# Fitting a nanobody to a polyketide synthase carrier domain

How does a binder grip an exposed acid and a small hydroxyl when both sit beside greasy side chains? Polar groups need partners once they leave water, while hydrocarbon needs a close fit. The carrier domain of highly reducing polyketide synthase 2 from Gibberella zeae posed both problems at one site.

Target sequence: SDARERQQVVIRAIAAKLARAMSISPDDVEPSKPLSSYGVDSLMAVELRNWINKEFSSTVAVFDIIGSVSIAGVAEVVEARS

Starting nanobody: QVQLVESGGGLVQAGGSLRLSCAASGRDFIIYNTGWFRQAPGKERDIVAAIRWSSGRTYYADSVKGRFTISRDNAKNTVYLQMNSLKPEDTAVYYCNAKVRDESGPGPYKSWGQGTQVTVSS

The two are predicted to dock like this:
């Protein structure tokens, strides 16, 4: 499949992980909204970073998550650093 | 928006200690979940330590584990980073990022400080 399809898979996986971590419906997670809008703090960002790097074999930094980027933005970093 | 203020940075010899503080600039704000980040010249900003207000759960980057301690003083509404056994590679601008709540305002939001310089000489 093409790069867009791969990125959509990453986006959906991160969104699902966030929904579980925050105890919210996956339908309430919008990939274009900043992660800060869901109340992601620094410790949650560490946990998410660890999961992302294991799941996608990437080297995303915690700042890539907490720095007011969206799930879609994080997925772009994952693609760039995997 | 409230301004977080880092303080306690400075110049120190290798092996020395510093304690950084992160506090809100206004009296009606409560600091909750806090992370300390640092950025050395030519490097990306990355996490050093974090603390969750409700549980006191902490995180430390491997490079600082055993040397740095994050803590919170609820009475002073301040989060500290105690830095011991400092090394030249700890030289950086240190930033706090925290969840902040206005006691009389709407729900919480996240804020960054402007940073405090730590320089460790060999």
């Amino acid at each position: 499949s093409d790069a867009r399809e791969r990125q959509q898979v990453v986006i959906r996986a991160i969104a699902a992980k966030l929904a579980r971590a925050m105890s919210i419906s996956p339908d309430d997670v919008e990939p274009s909204k900043p992660l800060s809008s869901y109340g992601v703090d620094s410790l949650m960002a560490v946990e998410l970073r660890n999961w992302i790097n294991k799941e996608f074999s990437s080297t995303v930094a915690v700042f890539d998550i907490i720095g007011s980027v969206s799930i879609a933005g994080v997925a772009e970093v994952v693609e760039a650093r995997s | 928006q409230v301004q977080l203020v880092e303080s306690g940075g400075g110049l120190v010899q290798a092996g020395g200690s510093l304690r950084l503080s992160c506090a809100a600039s206004g009296r009606d704000f409560i600091i909750y979940n806090t992370g300390w980040f640092r950025q050395a010249p030519g490097k990306e900003r990355d996490i050093v330590a974090a603390i969750r207000w409700s549980s006191g759960r902490t995180y430390y980057a491997d490079s600082v584990k055993g040397r740095f301690t994050i803590s919170r003083d609820n009475a002073k509404n301040t989060v500290y980073l105690q830095m011991n056994s400092l090394k030249p590679e700890d030289t950086a601008v240190y930033y706090c990022n925290a969840k902040v709540r206005d006691e009389s305002g709407p729900g919480p939001y996240k804020s960054w400080g402007q940073g405090t310089q730590v320089t460790v000489s060999s």

Numbering is sequential along each chain and follows no antibody scheme. Every structure and binding verdict here came from computation, with nothing measured.

At the start, the nanobody's framework covered the target's V62, F63 and I66, while its CDR loops reached the stretch from S36 to R49, including D41 and S42. Each step edited the template, meaning the best design so far.

## 1. Position 110

Changing K to M at position 110, in CDR3, gave stronger predicted binding than the template. The lysine had lain against the target's S36 and I66 and hydrogen bonded to the V40 backbone. Methionine rested on the target's D41 instead, while the binder's K99 gained contact with G39 and D41, so the benefit may have been partly indirect. M110 was kept.

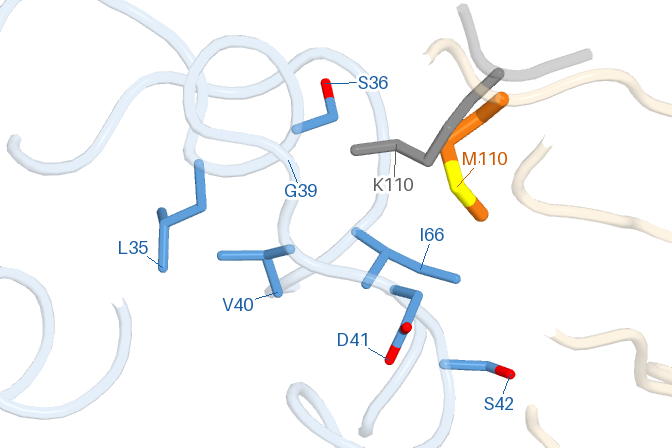
K to M at position 110 near the target's S36, V40, D41 and I66, with the old side chain gray, the new one orange and target residues blue. Each close-up shows one of several predicted models, with close polar atoms joined by dashes; the text counts only contacts that most of the models share.

## 2. Position 57

With R to M at position 57, in CDR2, the prediction came out level with the template. A salt bridge to the target's E47 gave way to packing on its L43, apparently an even trade. R57 stayed.

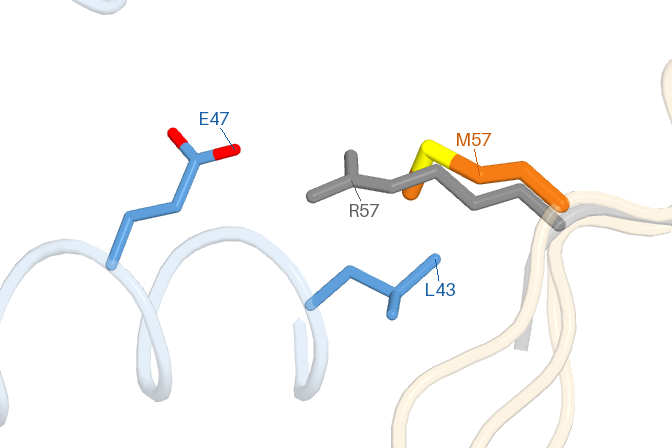
R to M at position 57, with the target's L43 and E47.

## 3. Position 33

The edit N to K at position 33, in CDR1, severely undermined the predicted interaction. Asparagine had touched the target's D41 and hydrogen bonded to S42, whereas the variant could not be docked reliably. Lysine looks like a natural partner for an acid, but it may have been too long for this spot. It was dropped.

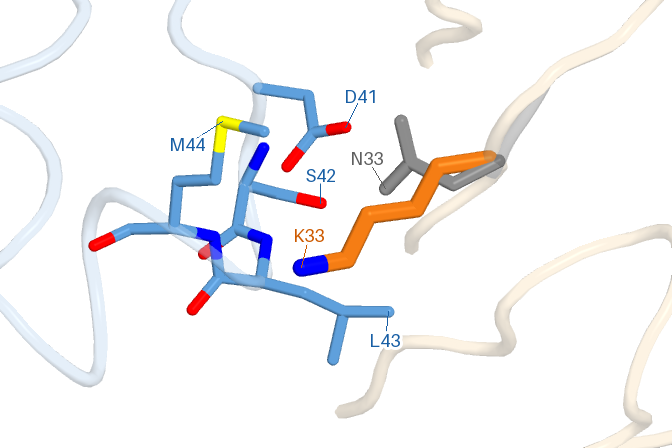
N to K at position 33, overlaid on the earlier pose near the target's D41, S42 and L43.

## 4. Position 33

Changing N to G at position 33 tightened the modelled hold. Glycine gave up the hydrogen bond to the target's S42 and only grazed D41. However, the binder's N97 now bonded to S42, its A50 settled against the same serine, and its R57 touched the target's L43. Removing the side chain probably let these neighbors fit better. G33 was carried forward.

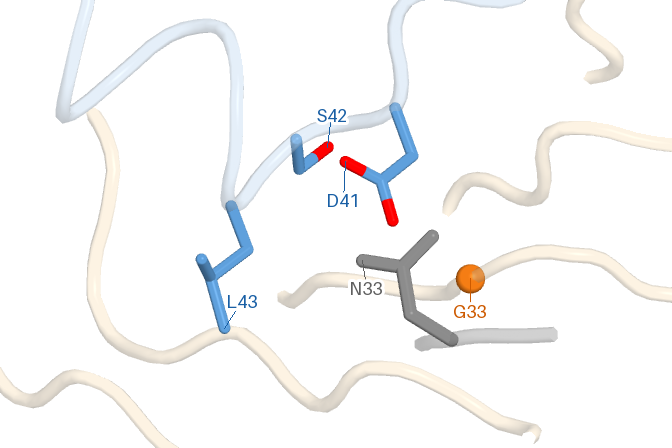
N to G at position 33, with the target's D41, S42 and L43.

## 5. Positions 32 and 99

With Y to G at position 32 and K to L at position 99, predicted binding went up sharply. Position 32, in CDR1, hardly reached the target's D41 before or after. In CDR3, leucine lost the lysine's hydrogen bond to the target's S36 backbone but still covered S36, G39 and D41. The binder's G33 backbone also bonded to D41, and its P108 met the target's S37.

A compact hydrocarbon may suit this loop, though neither edit can take the credit alone. Both entered the template.

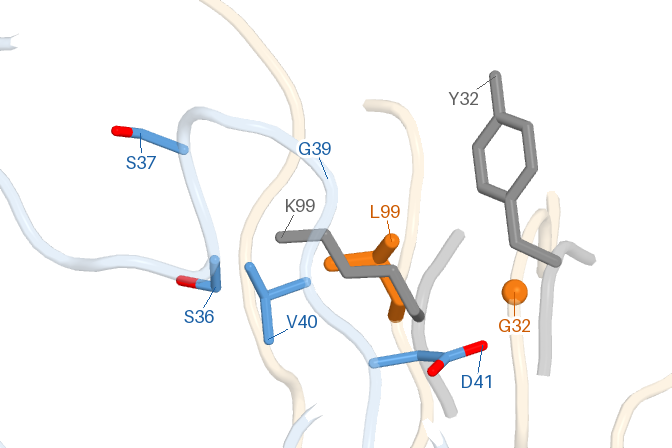
Y to G at position 32 and K to L at position 99, near the target's S36, G39 and D41.

## 6. Position 58

The edit T to R at position 58, in CDR2, was predicted to be equivalent to the template. Both residues merely brushed the target's L43, leaving the new charge little to do. T58 remained.

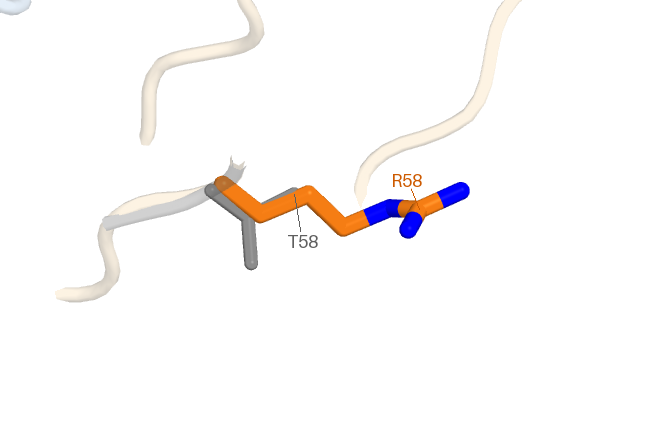
T to R at position 58, with no target residue near enough to draw.

## 7. Position 108

For P to W at position 108, in CDR3, the prediction was better than the template's. Proline had touched the target's S37, and tryptophan lay on G39. A glycine leaves backbone exposed, which can suit a flat ring. The contacts explain the gain only partly, since the binder's G33 and M110 both lost their interactions with D41. W108 was adopted.

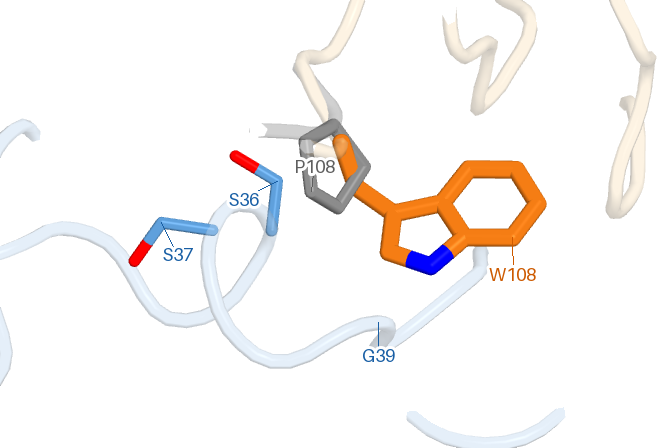
P to W at position 108, with the target's S36, S37 and G39.

## 8. Positions 59 and 109

Together, Y to F at position 59 and Y to V at position 109 left the predicted interaction undisturbed. In CDR2, phenylalanine still leaned on the target's V46 but lacked the hydroxyl that had bonded to R49, suggesting that bond was dispensable. Position 109, in CDR3, only skimmed the target's S36 either way. Neither edit was kept.

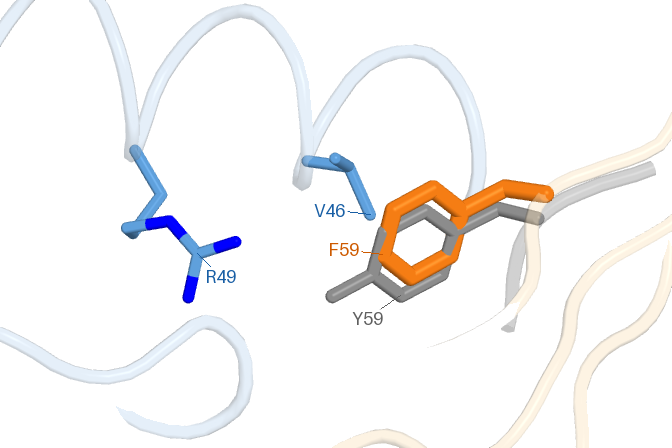
Y to F at position 59, with the target's V46 and R49.

## 9. Position 97

Changing N to L at position 97, in CDR3, loosened the computed hold. Leucine reached the target's I66 but could not replace the hydrogen bond to S42, and the binder's F37 lost touch with that serine too. The extra grease probably did not repay the loss of a polar partner. N97 stayed.

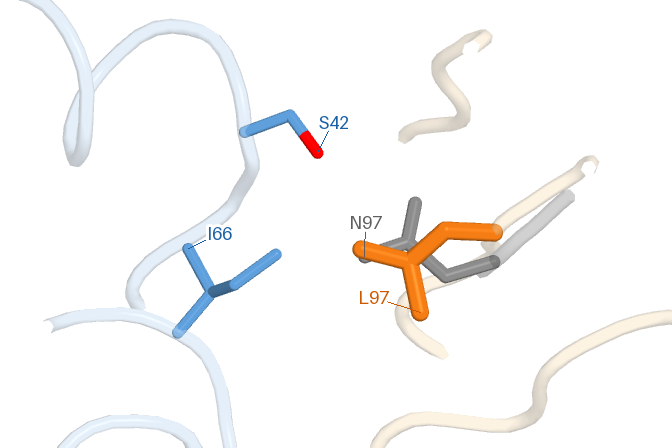
N to L at position 97, with the target's S42 and I66.

## 10. Position 99

With L to D at position 99, predicted binding fell steeply. Leucine had been covering the target's S36, G39, V40 and D41, and the variant yielded no trustworthy pose. A carboxylate here would probably be repelled by D41 and costly to strip of water. L99 was retained.

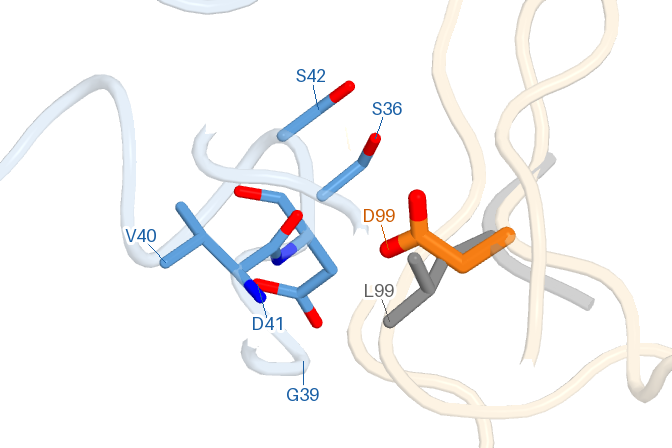
L to D at position 99, overlaid on the earlier pose near the target's S36, G39, V40 and D41.

## 11. Position 109

The edit Y to L at position 109 matched the template in predicted strength. Tyrosine had only grazed the target's S36, and leucine made no lasting contact, so little was at stake. The template was unchanged.

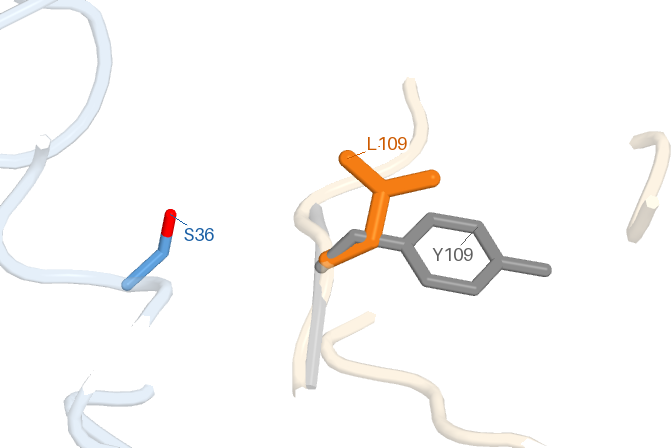
Y to L at position 109, with the target's S36.

## 12. Position 109

For Y to R at position 109, the prediction was about the same as the template's. Arginine, like tyrosine, scarcely met the target's S36. Aromatic, aliphatic and charged residues had all fared alike at this peripheral spot, and Y109 stayed.

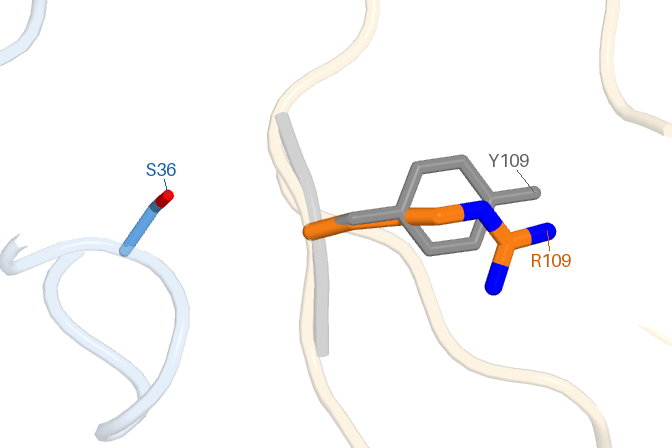
Y to R at position 109, with the target's S36.

## 13. Position 99

The edit L to Y at position 99 badly undermined the modelled interaction. Tyrosine kept most of leucine's contacts and even hydrogen bonded to the target's G39 backbone. But the binder's F37 and A50 came away from S42, and A50 also left L43. The larger ring seems to have disturbed the fit at the center of the site. It was rejected.

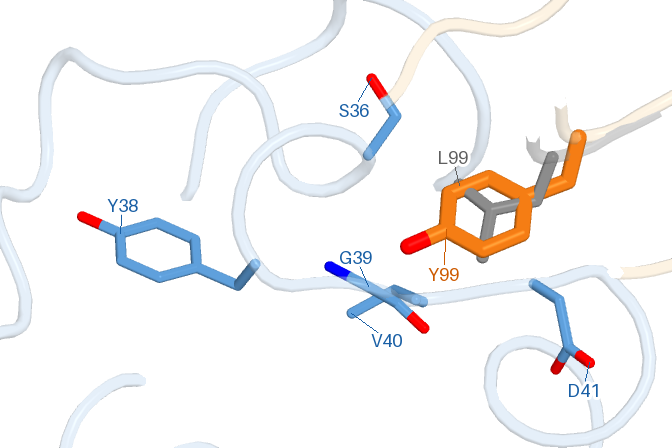
L to Y at position 99, with the target's S36, G39, V40 and D41.

## 14. Positions 32 and 99

Combining G to R at position 32 with L to Y at position 99 made the predicted hold looser. Arginine reached the target's G39 and D41, bonding to the G39 backbone. Tyrosine now bonded to the target's S42, while the binder's N97 lost that bond and its F37 left S42 and F63.

The drop was smaller than with tyrosine alone, so arginine may have compensated in part. Neither edit was carried forward.

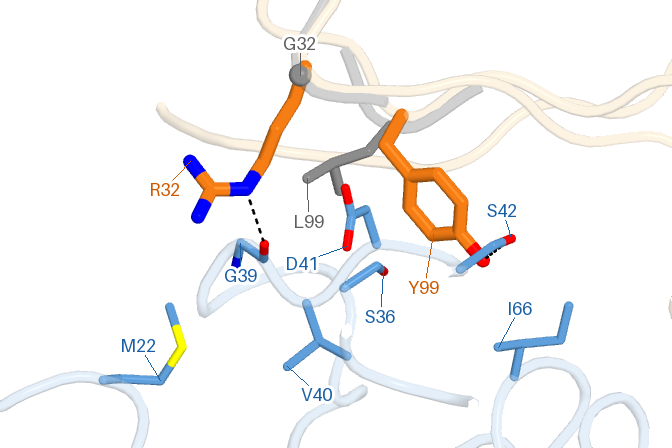
G to R at position 32 and L to Y at position 99, near the target's G39, D41 and S42.

## 15. Position 52

With R to K at position 52, in CDR2, predicted binding stayed put. Lysine preserved the salt bridge to the target's D41, though not arginine's contact with L43. Either positive side chain appeared to serve, and R52 remained.

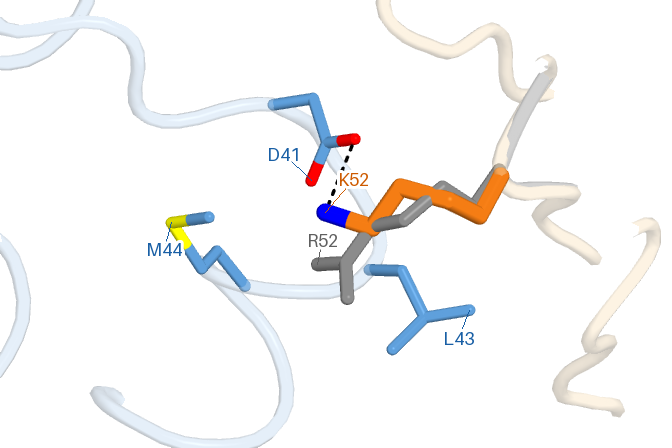
R to K at position 52, with the target's D41, L43 and M44.

## 16. Positions 50 and 52

The pair A to S at position 50 and R to L at position 52, both in CDR2, was predicted to bind far more weakly than the template. No dependable pose emerged. Alanine had nestled against the target's S42 and L43, and arginine had paired with D41. Losing the charge is a plausible cause, but the serine may have contributed. Both edits were discarded.

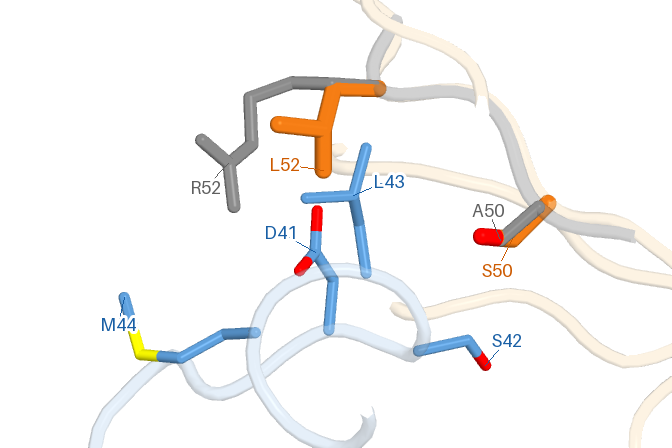
A to S at position 50 and R to L at position 52, overlaid on the earlier pose near the target's D41, S42 and L43.

## 17. Position 52

For R to F at position 52, the prediction was far worse than the template's. Phenylalanine touched the target's D41 and L43 but could form no salt bridge, and the binder's Y59 lost its bond to R49. Set beside the lysine result, this suggests that covering D41 cannot substitute for matching its charge. R52 stayed.

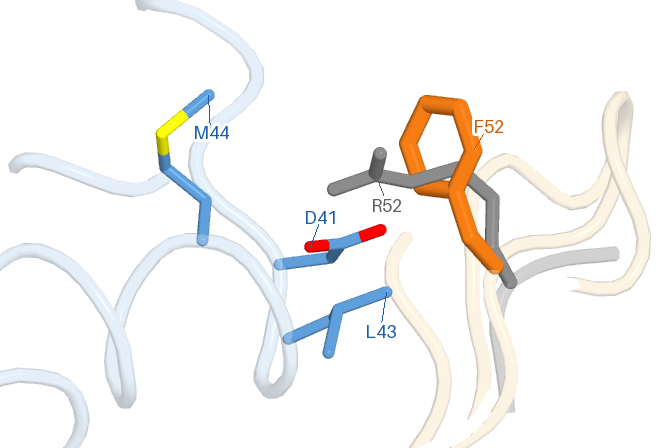
R to F at position 52, with the target's D41, L43 and M44.

## 18. Position 34

The edit T to S at position 34, in CDR1, left the computed interaction much as it was. Both residues were almost out of reach of the target's S42, so the missing methyl apparently mattered little. T34 was retained.

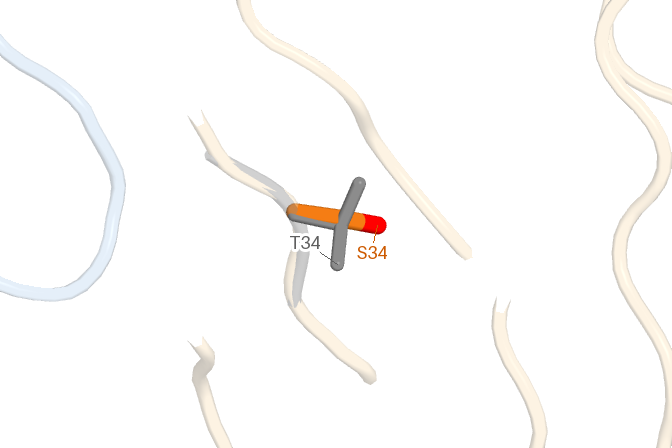
T to S at position 34, with no target residue near enough to draw.

## What this target wants

The best design was the template from step 7, carrying G32, G33, L99, W108 and M110. It had a confidently modelled interface and was predicted to bind far better than the starting nanobody.

Final sequence: QVQLVESGGGLVQAGGSLRLSCAASGRDFIIGGTGWFRQAPGKERDIVAAIRWSSGRTYYADSVKGRFTISRDNAKNTVYLQMNSLKPEDTAVYYCNALVRDESGPGWYMSWGQGTQVTVSS

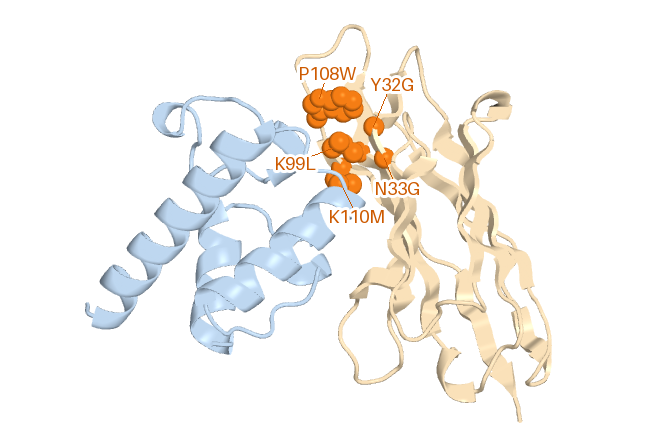
The final complex, with the target pale blue, the binder pale orange and side chains that differ from the start as orange spheres.

The predictions favor specific partners for the target's D41 and S42: a positive side chain at binder position 52, a hydrogen-bonding one such as asparagine at 97, and room at 33, where glycine did best.

Around these, they favor well-fitted nonpolar residues in CDR3. In the final model, the binder's L99 covered the target's S36 and G39 to D41, W108 lay on G39, and M110 sat against S36 and I66. The framework's F37, R45 and W112 covered the target's hydrophobic patch around F63, though no step edited them. Binder positions 34, 57, 58 and 109 tolerated the substitutions tried.

The predictions argue against lysine at 33, leucine at 97, an acid or a bulky ring at 99, and loss of the charge at 52. They give little weight to a new contact that comes at the expense of the fit around the target's D41 and S42.